# Nanobody design against a hemerythrin-like metal-binding domain protein

The target was a hemerythrin-like metal-binding domain protein from Bacillota.

Target sequence: MAYTLTSDLVTNNSMIDTQHKQLFDAINTLLEACSKGQGRAEIGKTLDFLSKYVDKHFSDEERLQRQYAYPEYEKHHKFHEEYKKTIRELQQELNQNGANIALVAKVNTAIGGWLVNHIKREDLKMAQYIREHQK

Starting nanobody, numbered sequentially: EVQLVESGGGLVQAGGSLRLSCAASGFTGSDILMTWYRQAPGKEREWVAAINDDGVTSYADSVKGRFTISRDNSKNTVYLQMNSLKPEDTAVYYCNVRFRSRSGRNESYWGQGTQVTVSS

Folding the sequences together gives this model.
């Protein structure tokens, strides 16, 4: 399954949209590695990259929110912390059990699907607020 | 150690005014955001107003035009001027600070709250 930055996910904030595209590319790379039956070490490297990029993206996004005194900063931060926790749990599951059907299902629902919904429900709203309060 | 101390709460008649203060100390960081929240009995904590390092402010719709958030950069103190108070403004008011630490981490701290009671 391939995740792409479809028009309904575009925030029109260039940093955010660029980083969302990079997140989708990382998720797709992880799913492809699993589909090809790559070993635990290679899949682990891909998941580690996703984890580090997620940390960077959320930090950048939250800094932008502080710069604009975004009203829903606390709610947004809590969602970000939940996602990072889910990724850490996925890293542990890979290390213990290897890549299997259950792991792939979790990547699609809890990582890929969650991110799509988060962008639709929260990031579009944030980007709109920022546009309305620029300058 | 980070401390936030709210003050200025009290009992006031509907239509009256109060000025809350939040004195923040014990932190060093950048990209500072200070926020007032409130929580009425039996309700969830509600965002009220925020102000950042650059003086950018934001307000909940329920308080726009009645409340003004401001800050004194020299004292790391944030104020909430509350005018035209209504009984539904009755709540414990909490101050929160968020900032980026010198190590690059996002930090968040809460005060203990100050009670505001608006009687009819």
């Amino acid at each position: 399954m391939a995740y792409t930055l479809t028009s309904d996910l575009v925030t029109n904030n260039s940093m955010i949209d660029t980083q969302h595209k990079q997140l989708f590319d990382a998720i797709n790379t992880l799913l492809e590695a699993c589909s090809k039956g790559q070993g635990r070490a290679e899949i682990g490297k891909t998941l580690d990259f996703l984890s580090k990029y997620v940390d960077k993206h959320f930090s950048d996004e939250e800094r932008l929110q502080r710069q604009y005194a975004y009203p829903e900063y606390e709610k947004h931060h809590k969602f970000h912390e939940e996602y990072k926790k889910t990724i850490r749990e996925l890293q542990q599951e890979l290390n213990q059990n290897g890549a299997n059907i259950a792991l792939v299902a979790k990547v699609n629902t809890a990582i890929g699907g969650w991110l799509v919904n988060h962008i639709k429900r929260e990031d579009l709203k944030m980007a709109q607020y920022i546009r309305e309060h620029q300058k | 150690e980070v401390q936030l101390v709210e003050s200025g709460g009290g009992l006031v008649q509907a239509g009256g005014s109060l000025r809350l203060s939040c004195a923040a100390s014990g932190f060093t960081g950048s990209d500072i955001l200070m926020t007032w929240y409130r929580q009425a009995p039996g309700k969830e904590r509600e965002w009220v107003a925020a102000i950042n390092d650059d003086g950018v402010t934001s307000y909940a719709d329920s308080v726009k035009g009645r409340f003004t958030i401001s800050r004194d950069n020299s004292k790391n103190t944030v104020y909430l001027q509350m005018n035209s108070l209504k009984p539904e403004d009755t709540a414990v008011y909490y101050c929160n600070v968020r900032f980026r630490s010198r190590s690059g981490r996002n930090e968040s701290y809460w005060g203990q709250g100050t009670q505001v009671t608006v009687s009819s």

All structures and binding outcomes here were computed rather than measured.

## Trial 1: D31→Y and N52→T

The backbone of binder D31 (CDR1) hydrogen-bonded to target R66, while binder N52 (CDR2) hydrogen-bonded to the backbone of target R66 and Q67. Replacing them with tyrosine and threonine was predicted to destabilize the complex, so the start remained the running best.

The variant could not be placed reliably. Threonine may have been too short for asparagine's bonds, or tyrosine too bulky.

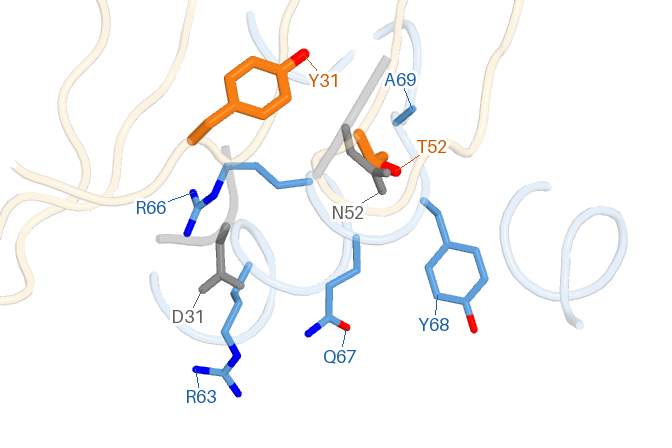
D31→Y and N52→T laid onto the earlier pose, with old side chains gray, new ones orange and target R63, R66, Q67, Y68 and A69 blue. Throughout, dashed lines are the polar contacts of just the one model drawn; the text follows the consensus of the predictions, so the two can differ.

## Trial 2: N106→S

In CDR3, binder N106 hydrogen-bonded to target E62 and R66. Shortening it to serine had an essentially neutral predicted effect and was not kept.

S106 only grazed target R66 and Y73, but binder R98 gained packing against target H77, perhaps offsetting the lost bonds.

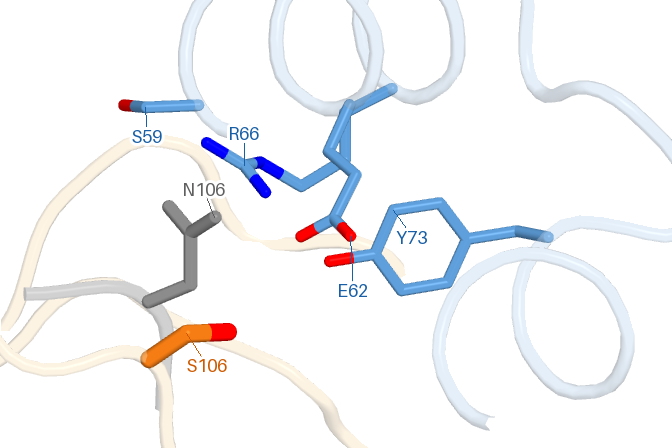
N106→S with target S59, E62, R66 and Y73.

## Trial 3: R98→K and R100→E

Both replacements were in CDR3. Binder R98 lay against target Y73 and formed a salt bridge with E74. Binder R100 hydrogen-bonded to target S59 and sat near the like charge of R63. The predicted effect was positive, and this became the running best.

E100 formed salt bridges with target R63 and R66, while K98 kept the E74 bridge and packed against Y73 and E74. Binder D31 gained packing against R66, and binder W47 lost its hydrogen bond to the target P71 backbone. Turning repulsion into attraction at 100 was a plausible cause, though neither replacement was tested alone.

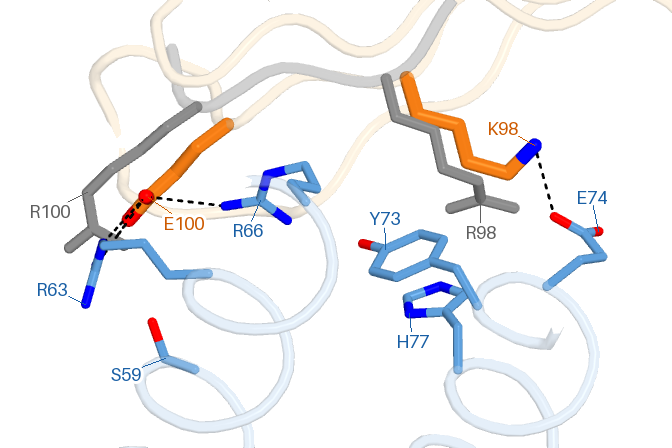
R98→K and R100→E with target S59, R63, R66, Y73, E74 and H77.

## Trial 4: S58→W and E100→Y

Binder S58 (CDR2) hydrogen-bonded to the backbone of target A69, and binder E100 paired with target R63 and R66. Aromatic residues at both positions were predicted to destabilize the complex strongly and were dropped.

No dependable binding geometry emerged. Tyrosine gave up the negative charge, and tryptophan may have crowded the target loop around A69.

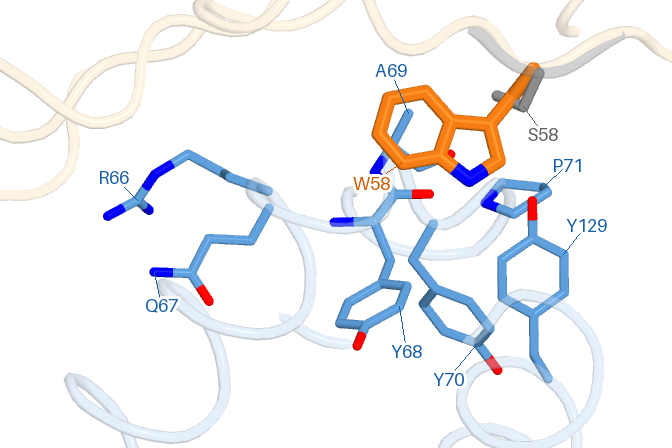
S58→W laid onto the earlier pose, with target R66, Q67, Y68, A69, Y70, P71 and Y129.

## Trial 5: V56→I

Binder V56 (CDR2) rested against target Y68. With isoleucine there, the predicted effect was strongly negative, and valine stayed.

The model was unsure where the variant sat. A snug site might have had no room for an extra carbon, but the contacts did not explain so large a loss.

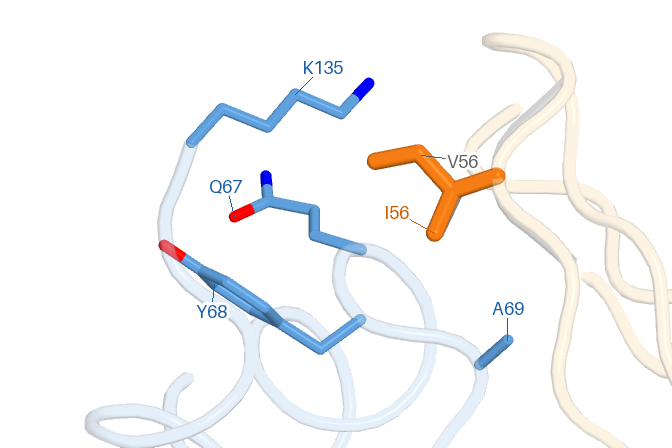
V56→I with target Q67, Y68, A69 and K135.

## Trial 6: A50→L and E100→I

Binder A50 (CDR2) only brushed target A69, whereas binder E100 bridged to target R63 and R66. Leucine and isoleucine together were predicted to destabilize the complex greatly, and neither was retained.

The placement was again uncertain. As in trial 4, removing the acid at 100 was a likely contributor, although leucine could also have overfilled position 50.

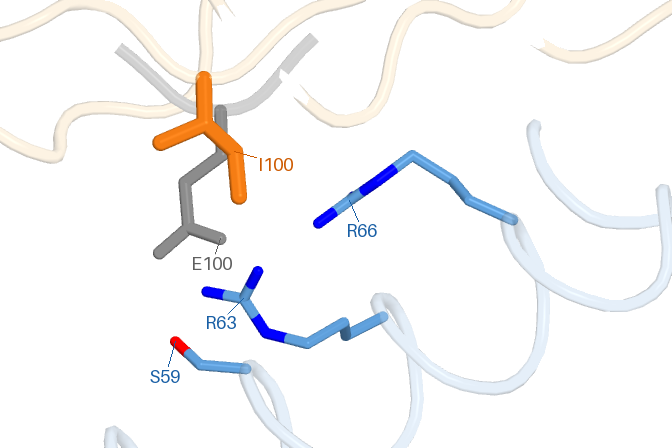
E100→I with target S59, R63 and R66.

## Trial 7: L33→E

Binder L33 (CDR1) sat against target R66 and A69. Glutamate had a large negative predicted effect, leaving the running best unchanged.

No credible pose was found. Despite the nearby arginine, this spot probably needed nonpolar contact with alanine and arginine's aliphatic stem, where burying a charge would be costly.

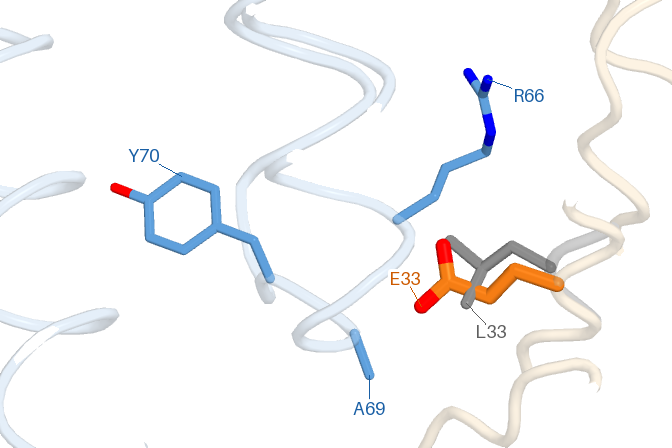
L33→E with target R66, A69 and Y70.

## Trial 8: L33→F and N106→I

Binder L33 touched target R66 and A69, and binder N106 hydrogen-bonded to target E62 and R66 while packing against E62. The two replacements were predicted to destabilize the complex severely and were discarded.

The variant lacked a trustworthy pose. Phenylalanine may have been too large, or isoleucine poorly suited to charged neighbors. Lost hydrogen bonds alone seemed insufficient, since serine at 106 had been tolerated.

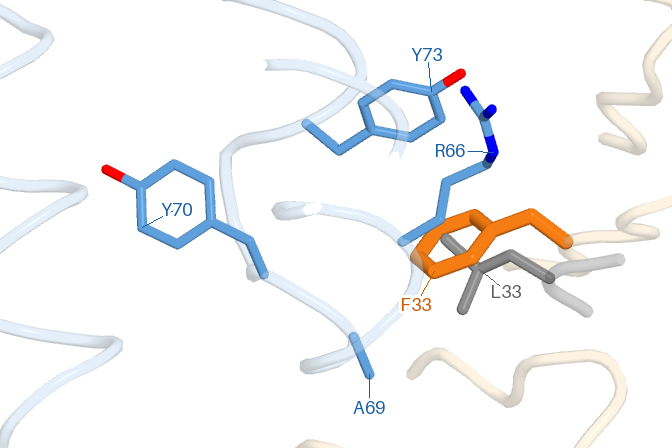
L33→F with target R66, A69, Y70 and Y73.

## Trial 9: S58→N and K98→R

Binder S58 bonded to the target A69 backbone, while binder K98 packed against target Y73 and E74 and formed a salt bridge with the latter. The predicted effect of replacing both was sharply negative, so the trial 3 design stood.

No reliable pose resulted. The earlier contacts offered little explanation, as arginine had occupied 98 in the start.

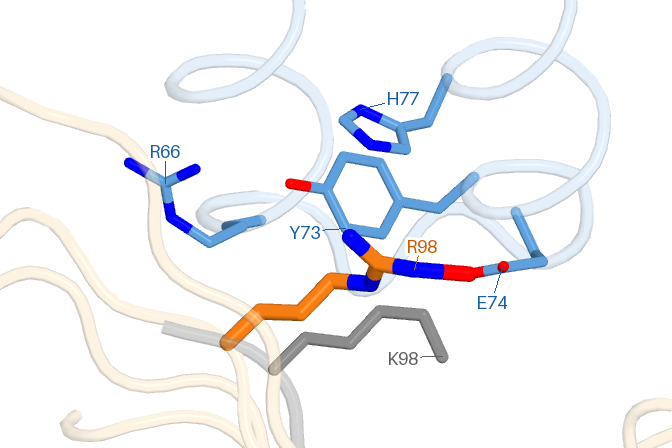
K98→R with target R66, Y73, E74 and H77.

## Trial 10: D31→N and N52→F

By now binder D31 packed against target R63 and R66, with a salt bridge to R63 and its backbone bond to R66. Binder N52 still held the backbone of target R66 and Q67. This pair was predicted to destabilize the complex heavily and was set aside.

The binder's position was unresolved. Phenylalanine could not make asparagine's side-chain hydrogen bonds, which suggested, together with trial 1, that N52 mattered. Both trials also changed 31, however.

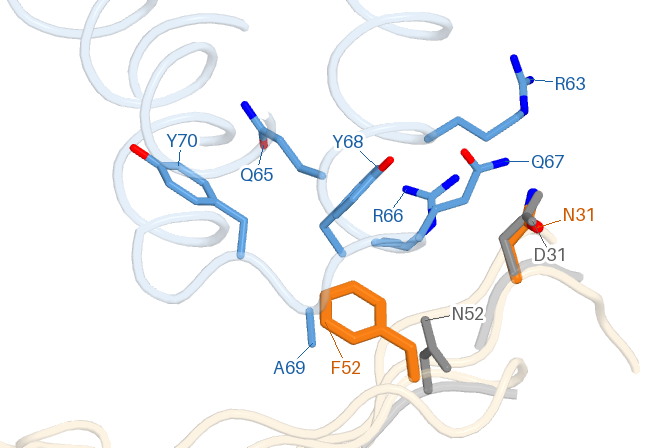
D31→N and N52→F laid onto the earlier pose, with target R63, Q65, R66, Q67, Y68, A69 and Y70.

## Trial 11: S58→N

Binder S58, hydrogen-bonded to the target A69 backbone, was this time replaced alone. Asparagine was predicted to stabilize the complex and entered the running best.

N58 kept that bond and added one to target Y129, probably through its longer reach. Elsewhere, the binder G104 backbone bonded to target S59, binder S108 packed against target H77, and binder D31 lost its packing against R63. In hindsight, trial 9's loss pointed to K98→R in that background, or to the combination.

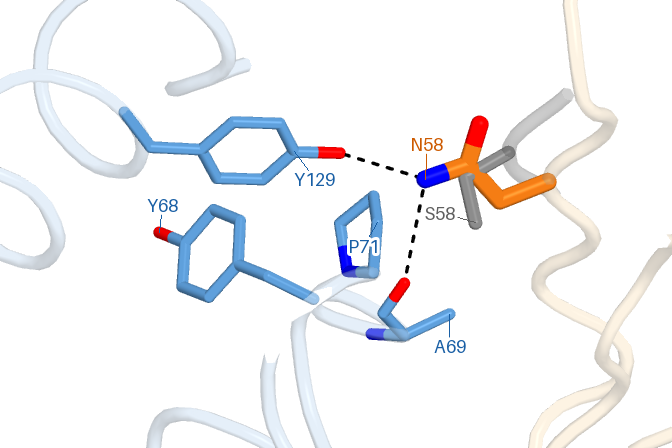
S58→N with target Y68, A69, P71 and Y129.

## Trial 12: D31→G

Binder D31 had a salt bridge with target R63, plus packing and a backbone bond to R66. Removing its side chain had a positive predicted effect, giving a new running best.

G31 retained only the backbone bond, while binder N106 gained a hydrogen bond to the target F58 backbone. Glycine's flexibility may have let the loops settle better. The salt bridge appeared dispensable, perhaps because binder E100 already paired with R63.

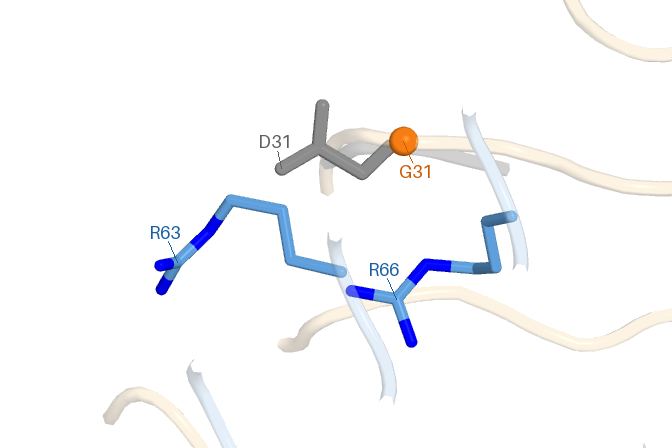
D31→G with target R63 and R66.

## Trial 13: K98→A and F99→Y

Binder K98 lay against target Y73, E74 and H77 and bridged to E74. Its CDR3 neighbor F99 scarcely contacted target R66. Together, the replacements were predicted to stabilize the complex, and both were carried forward.

A98 still packed against Y73, Y99 remained marginal, and binder S108 gained a hydrogen bond to E74. The smaller residue may have made room for S108, but tyrosine's contribution could not be separated.

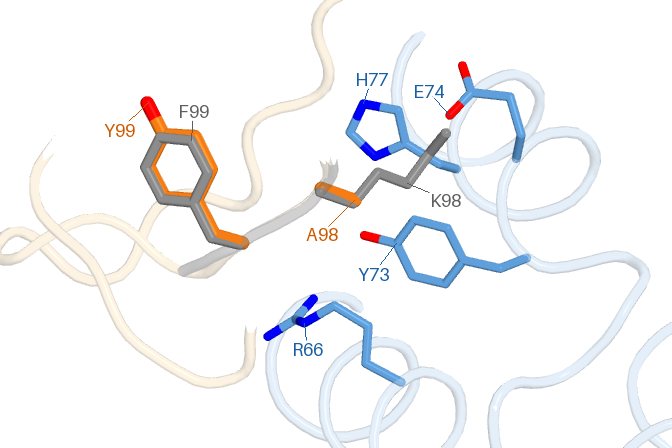
K98→A and F99→Y with target R66, Y73, E74 and H77.

## Trial 14: D54→N

Binder D54 (CDR2) had no consistent contact with the target. The predicted effect of asparagine was about neutral, and aspartate was kept.

N54 also stayed clear of the target, which probably explained the indifference, although binder G104 lost its backbone bond to target S59.

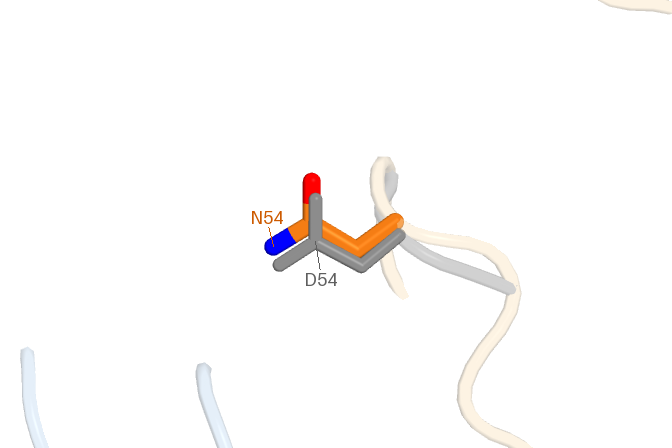
D54→N, with no target residue near enough to draw.

## Trial 15: R102→L

Binder R102 (CDR3) likewise made no lasting target contact. Leucine was predicted to destabilize the complex and was not adopted.

L102 gained no contact, and the G104 bond to target S59 disappeared. That bond had also vanished in trial 14 without penalty, so the contacts left this result unexplained.

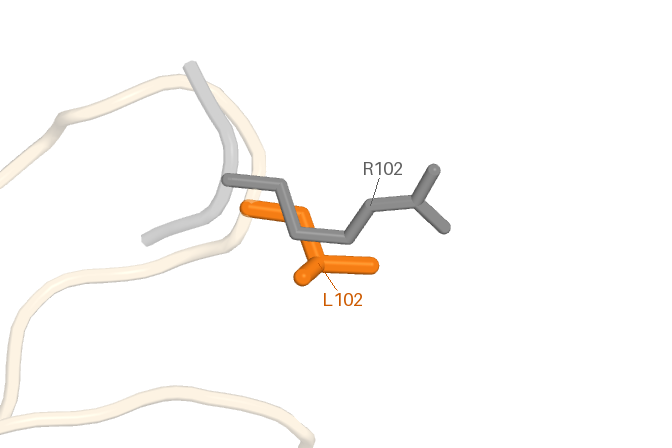
R102→L, with no target residue near enough to draw.

## The overall best design

The trial 13 design was best overall, carrying D31→G, S58→N, R98→A, F99→Y and R100→E. Its predicted binding was far better than the start's, and its interface was modelled with confidence.

Final sequence: EVQLVESGGGLVQAGGSLRLSCAASGFTGSGILMTWYRQAPGKEREWVAAINDDGVTNYADSVKGRFTISRDNSKNTVYLQMNSLKPEDTAVYYCNVAYESRSGRNESYWGQGTQVTVSS

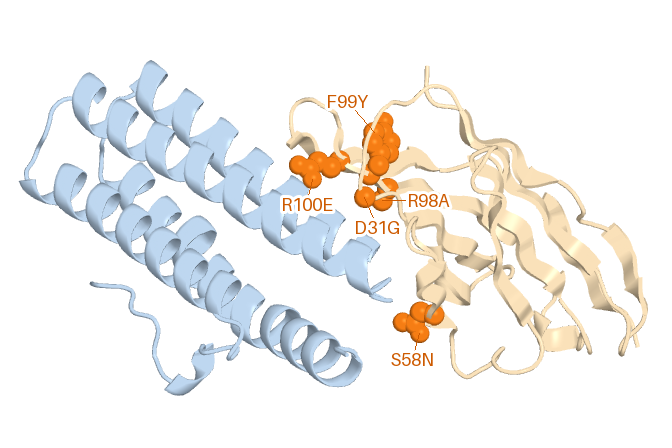
The final complex, with the target pale blue, the binder pale orange and side chains differing from the start as orange spheres.

## What this target wanted from a binder

The predictions favored an acid at binder 100, facing target R63 and R66, and asparagines at 52 and 58 to bond with the backbone of target R66, Q67 and A69, with N58 also reaching Y129. Polar N106 engaged target F58, E62 and R66, although serine was tolerated earlier.

They also favored compact side chains: glycine at binder 31, leucine at 33 against target R66, A69 and Y73, and alanine at 98 (tested only with Y99) against Y73. Binder W47 covered target P71, S108 met E74 and H77, and W110 packed against E74.

The predictions argued against glutamate at binder 33, isoleucine at 56 and leucine at 102. On weaker evidence from paired replacements, they also disfavored losing the acid at 100, replacing N52, restoring arginine at 98, or adding bulky hydrophobic residues at 31, 33, 50, 58 or 106.